# Side-chain changes in a nanobody modelled against a bacterial HicB family protein

A phenylalanine on a β-strand was the most distinctive residue of the site on the target, a bacterial HicB family protein. Around it lay further strand residues, short loops and a helix rich in acidic side chains. All structures and binding outcomes described here were predicted by computer, and none was measured.

Target sequence: MKLNLQNVVWKEGRHYVAQCLNVDVASFGNTKKNALENLAEALELYFEDKKSARPVKVSAPTIVTHRFSHA

Starting nanobody: DVQLVESGGGLVQPGGSLRLSCAASGRTSRTPVMGWFRQAPGKEREFVVAIVRRSGTKDAVSLEGRFTISRDNAKNTVYLQINSLRPEDTAVYYCASATVPRGRGFYQPSGYDYWGQGTLVTVSS

The two are predicted to dock like this:
Amino acid sequence: MKLNLQNVVWKEGRHYVAQCLNVDVASFGNTKKNALENLAEALELYFEDKKSARPVKVSAPTIVTHRFSHA
Amino acid sequence: DVQLVESGGGLVQPGGSLRLSCAASGRTSRTPVMGWFRQAPGKEREFVVAIVRRSGTKDAVSLEGRFTISRDNAKNTVYLQINSLRPEDTAVYYCASATVPRGRGFYQPSGYDYWGQGTLVTVSS
Repeated sequence: MKLNLQNVVWKEGRHYVAQCLNVDVASFGNTKKNALENLAEALELYFEDKKSARPVKVSAPTIVTHRFSHA
Repeated sequence: DVQLVESGGGLVQPGGSLRLSCAASGRTSRTPVMGWFRQAPGKEREFVVAIVRRSGTKDAVSLEGRFTISRDNAKNTVYLQINSLRPEDTAVYYCASATVPRGRGFYQPSGYDYWGQGTLVTVSS
């Protein structure tokens, strides 16, 4: 079975974090490429353990900034 | 099933260095993420460092540059190197591992499935 998964990668300090949008799986690395490769490994393990998993369909993901204040 | 045993804690002076070890056994091929947390008296467990085991030390995330993580594949062991020790580093240090990280749970204790018993580090003059 072939799955089209949508991943987001961003920088945090000196490392990158990669998050899948369709299942709650993430990973990290010291480059974008490494973070995405590590995410791919995590996804393989996830689906191996959860053969009945159904990824959520995600349409038009958008990044929106909210300036938040708290006490 | 994964078992984790920490070692290497002890009393050190400020400015010193210490290397902690975490020996892993069991189904370690199923836990690609390993991390270190610490807990000072009266505080919650705090993220220190994590590594994706598959890619060596390059794919690590640390609280700050004084903390580095590495591994020895032959011994199935990860190491936490703590440099420029400060009294604020006094805590019990825990090794942890996770089968599949969820969300940004690799920063949080709840994201880890297996834990060691901890090793105490005391930094005092």

Residues were numbered sequentially along each chain, not by an antibody scheme. Each step made one change to the template, meaning the best binder up to that point, and was judged against it.

1. Asp59→His, in CDR2, made predicted binding far weaker. The aspartate had hydrogen-bonded to the target's Asn34 and Asn38 and to the backbone of its Asn30. A bulkier imidazole probably could not replace the carboxylate in this network, although the variant could not be placed reliably. Asp59 was kept.

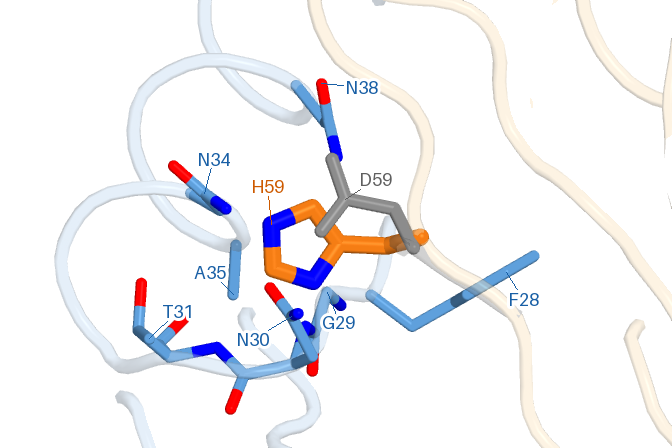
Asp59→His laid onto the earlier design's pose near target Asn30, Asn34 and Asn38, with the old side chain gray, the new one orange and target residues blue. Only one of the repeated predictions is pictured each time, with dashes for its possible hydrogen bonds; a bond that most other predictions lack is treated as absent in the text.

2. Tyr107→Phe, in CDR3, ranked lower and was discarded. The tyrosine had formed hydrogen bonds with target Glu12 and His15. Phenylalanine lacks the hydroxyl, which may explain the loss, but the variant's pose was too uncertain to confirm this.

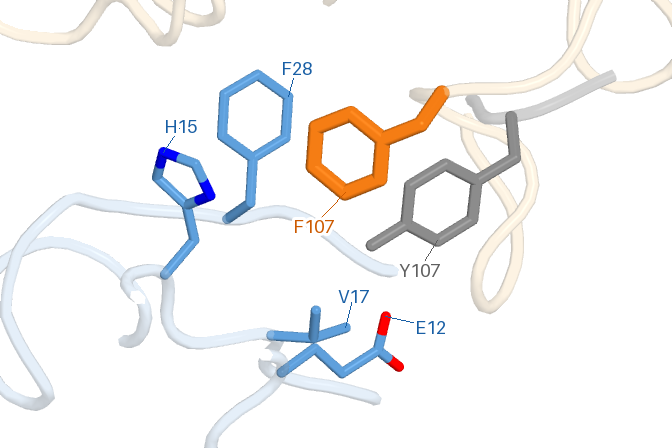
Tyr107→Phe with target Glu12, His15, Val17 and Phe28.

3. With Gly103→Tyr, in CDR3, predicted affinity rose sharply. Glycine had offered only a backbone hydrogen bond to target Asp24, whereas tyrosine lay against target Trp10, Glu12 and Val17 and hydrogen-bonded to that glutamate. Its ring and hydroxyl plausibly suited this partly nonpolar, partly charged strand surface. Contacts also shifted elsewhere, with binder Arg54 moving its salt bridge from target Glu41 to Glu37. The variant became the template.

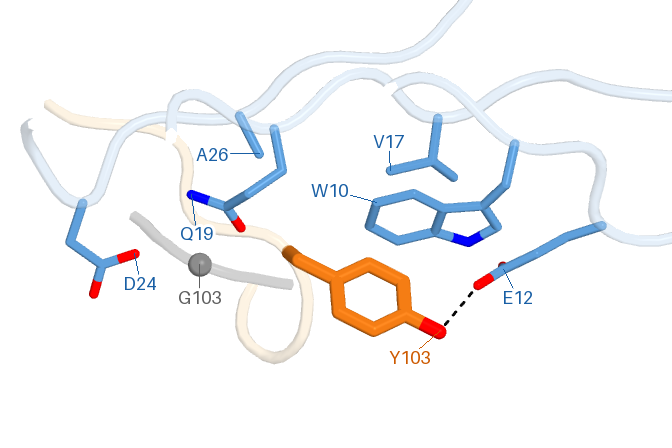
Gly103→Tyr with target Trp10, Glu12, Val17 and Asp24.

4. Val52→Thr, in CDR2, was predicted to improve binding and was carried forward. Threonine preserved valine's packing against target Phe28 and Asn38 and added a hydrogen bond to the asparagine. A hydroxyl on a similarly shaped side chain seemed to fit this boundary between aromatic and polar surface. Binder Arg53 also gained a salt bridge to target Glu41, which may have contributed.

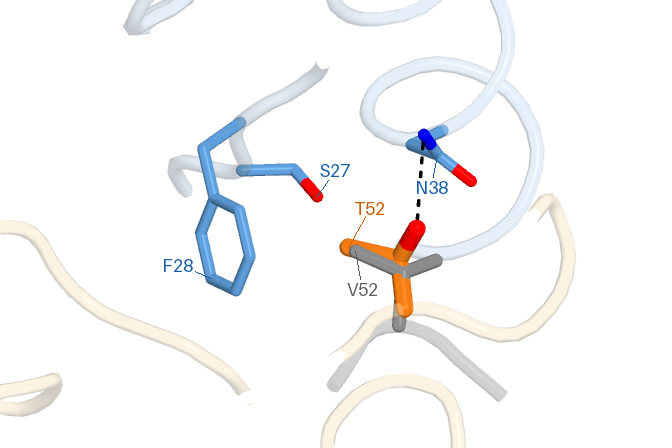
Val52→Thr with target Ser27, Phe28 and Asn38.

5. Ser29→Met, in CDR1, left predicted binding about the same. Serine had only grazed target Leu45, and methionine found no lasting partner, so its extra nonpolar surface apparently went unused. Binder Arg30 lost its salt bridge to target Asp49 at no evident cost. The template was unchanged.

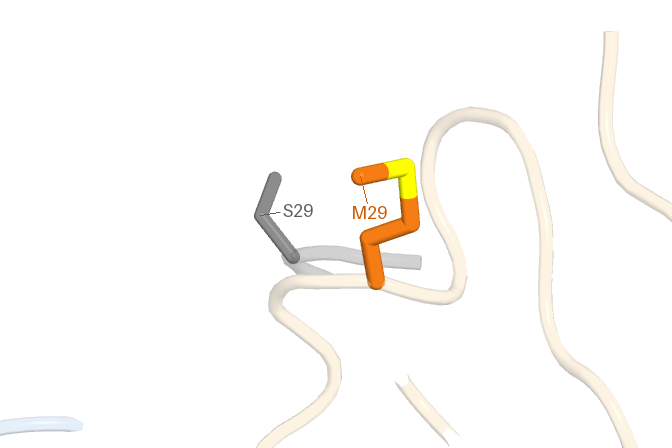
Ser29→Met, with no target residue near enough to be drawn.

6. Predicted affinity fell with Arg102→Trp, in CDR3. Arginine had rested against target Asp24 and formed a salt bridge with it, while tryptophan merely brushed target Asp24 and Ala26. The indole seemingly gave little in return for the lost charge pair, and arginine stayed.

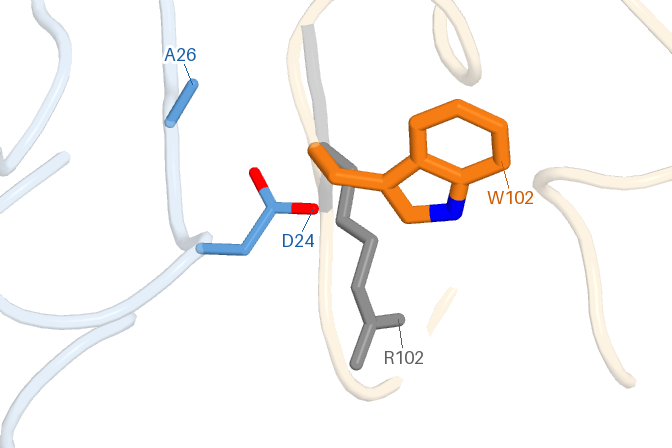
Arg102→Trp with target Asp24 and Ala26.

7. Pro101→Ile, in CDR3, ranked far lower and was dropped. The main-chain hydrogen bond with target Ala26 survived, but proline's packing against target Ala26 and Ala42 did not. The compact ring probably fitted these small residues better than a branched chain, and it may also have held the loop in shape.

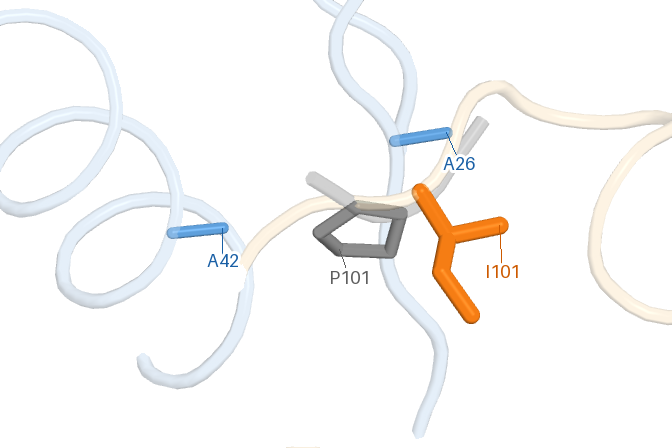
Pro101→Ile with target Ala26 and Ala42.

8. The modelled interaction became much weaker with Ala50→Met, in CDR2. Both residues contacted target Phe28, but with methionine present, binder Val33 lost that ring and binder Thr52 no longer packed against target Asn38. The longer side chain appeared to crowd its neighbours out of position. Alanine was retained.

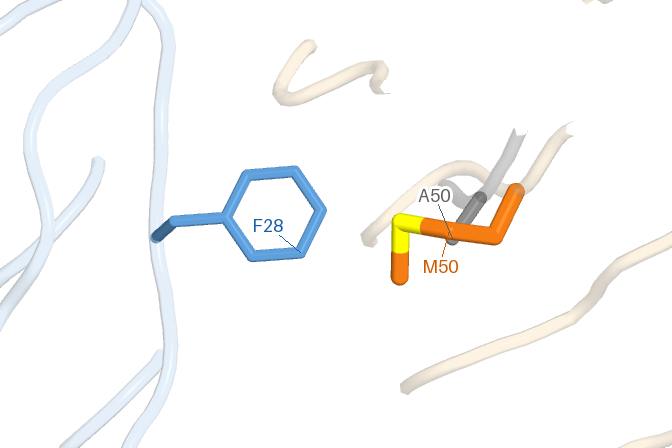
Ala50→Met with target Phe28.

9. Arg30→Lys, in CDR1, ranked about level with the template and was not adopted. Arginine had lain against target Leu45 and paired with target Glu48 and Asp49, whereas lysine kept only the salt bridge to Asp49. Arginine's additional contacts therefore seemed to matter little.

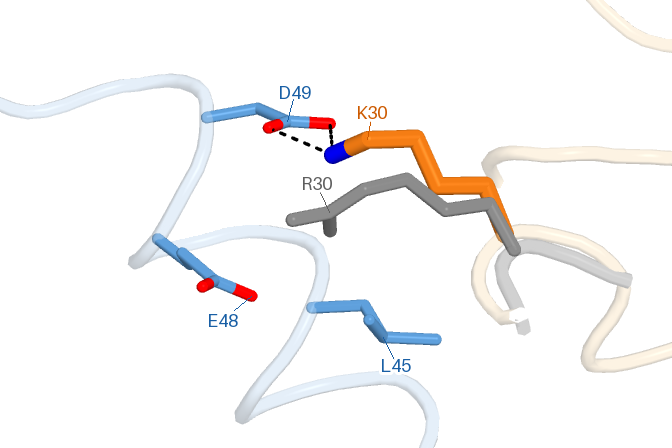
Arg30→Lys with target Leu45, Glu48 and Asp49.

10. Val100→Thr, in CDR3, made no appreciable difference to predicted affinity. Both side chains sat against target Tyr46, suggesting that a small branched shape sufficed with or without a hydroxyl. Valine remained in the template.

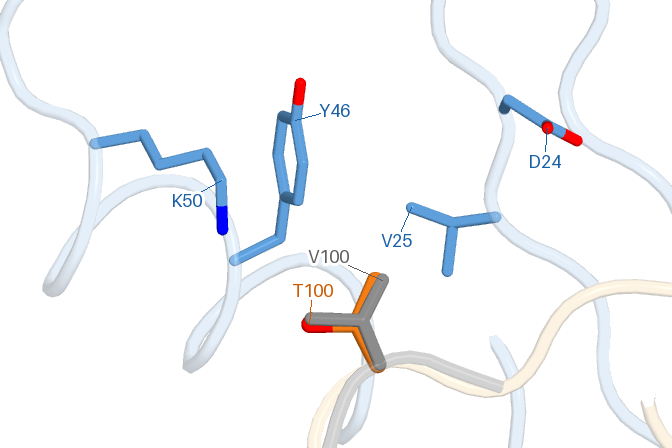
Val100→Thr with target Asp24, Val25, Tyr46 and Lys50.

11. Gly56→Thr, in CDR2, was predicted to impair binding. Glycine had only skimmed the surface, while threonine packed against target Phe28 and Gly29 and hydrogen-bonded to target Asn34 and Asn38. However, the backbone of binder Arg54 lost its bonds to both asparagines, and binder Thr52 lost its bond to Asn38. The new contacts apparently displaced better ones, and glycine was kept.

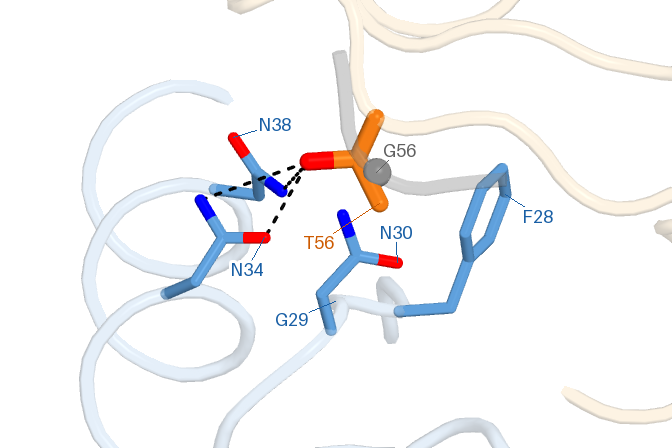
Gly56→Thr with target Phe28, Gly29, Asn34 and Asn38.

12. Predicted binding was weaker after Val33→Gly, in CDR1. Valine had helped to cover target Phe28, and glycine made no stable contact. Binder Pro101 and Phe106 also lost their packing against target Ala26, so the valine may have supported CDR3 as well. The change was set aside.

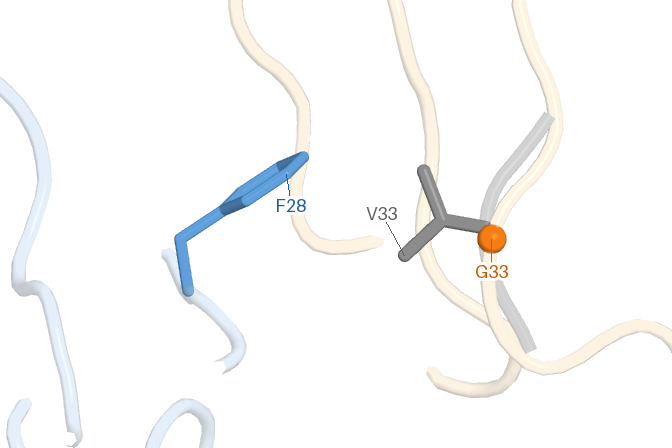
Val33→Gly with target Phe28.

13. Pro32→Glu, in CDR1, caused a large fall in predicted affinity and was rejected. Proline had rested on target Leu45, whereas glutamate lay against target Glu41, bringing like charges together. Repulsion from the acidic helix was a likely cause, perhaps compounded by the loss of backbone hydrogen bonds from binder Arg54 to target Asn34 and Asn38.

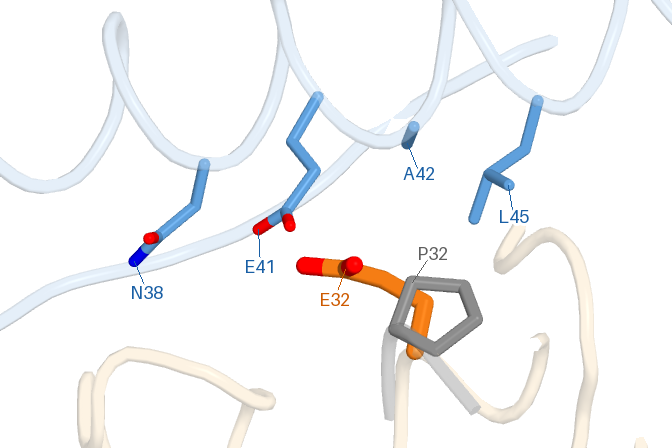
Pro32→Glu with target Asn38, Glu41, Ala42 and Leu45.

14. Phe106→Trp, in CDR3, strengthened the modelled interaction and entered the template. Tryptophan maintained the contacts with target Ala26, Ser27 and Phe28 and also reached target Val17. Broader coverage of the strands presumably outweighed the loss of the hydrogen bond between binder Tyr107 and target Glu12.

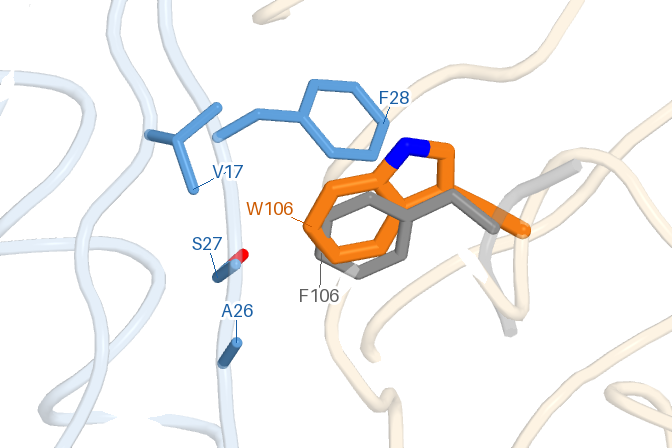
Phe106→Trp with target Val17, Ala26, Ser27 and Phe28.

15. With Arg54→Gly, in CDR2, predicted affinity held roughly steady. Packing against target Glu37, Asn38 and Glu41 disappeared, as did the salt bridge to Glu41, but the backbone hydrogen bonds to target Asn34 and Asn38 persisted. This position seemed to act mainly through its main chain. The template kept arginine.

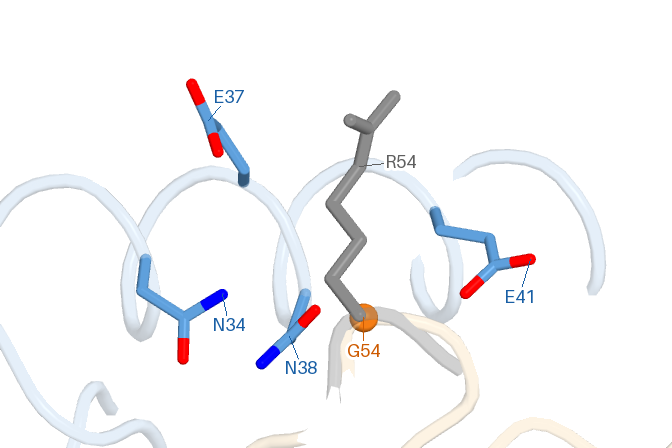
Arg54→Gly with target Asn34, Glu37, Asn38 and Glu41.

16. Thr99→Ser, in CDR3, ranked about the same and was not taken up. Threonine had made only marginal contact with target Asp49, and serine made none consistently, so there was probably little to lose.

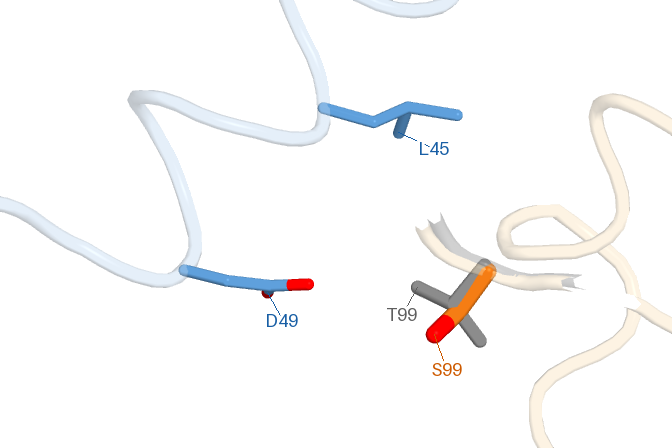
Thr99→Ser with target Leu45 and Asp49.

The best design was the template from step 14, which carried Val52→Thr/Gly103→Tyr/Phe106→Trp. It ranked far higher than the starting nanobody, and its interface was modelled with confidence.

Final nanobody: DVQLVESGGGLVQPGGSLRLSCAASGRTSRTPVMGWFRQAPGKEREFVVAITRRSGTKDAVSLEGRFTISRDNAKNTVYLQINSLRPEDTAVYYCASATVPRYRGWYQPSGYDYWGQGTLVTVSS

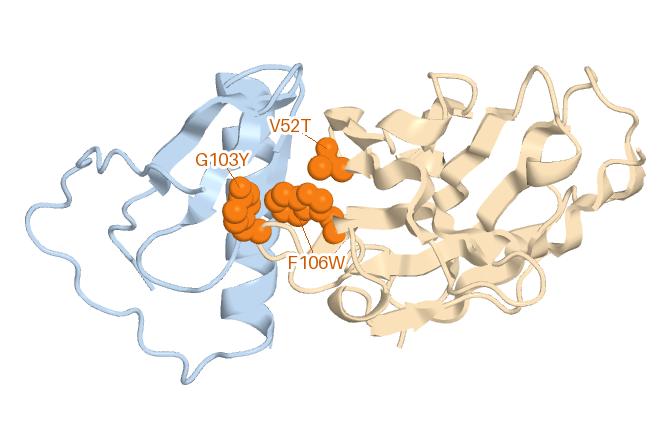
The final complex, with the target pale blue, the binder pale orange and the side chains of binder Thr52, Tyr103 and Trp106 as orange spheres.

Overall, the predictions favored large aromatic side chains over the target's strands: tyrosine at binder position 103, against target Trp10, Glu12 and Val17, and tryptophan at position 106, spanning target Val17 and Phe28. Elsewhere around that phenylalanine they preferred the modest side chains of binder Val33, Ala50 and Thr52, the last also offering a hydroxyl to target Asn38. Prolines at binder positions 32 and 101 suited the nearby alanine and leucine surfaces.

Among polar residues, binder Asp59, Arg102 and Tyr107 each outranked the one replacement tried. The evidence for Asp59 and Tyr107 came from the starting design, however, and in the final model Asp59 paired with target Arg14 while Tyr107 was no longer among the main contacts. Binder positions 29, 30, 54, 99 and 100 tolerated the changes tested without benefit.

The predictions disfavored added bulk at binder positions 50 and 56, removal of the side chain at 33, loss of the charge pair at 102, and an acidic residue at 32 facing the target's acidic helix. They also suggested preserving the CDR2 backbone hydrogen bonds to target Asn34 and Asn38, even where a new side chain could offer bonds of its own.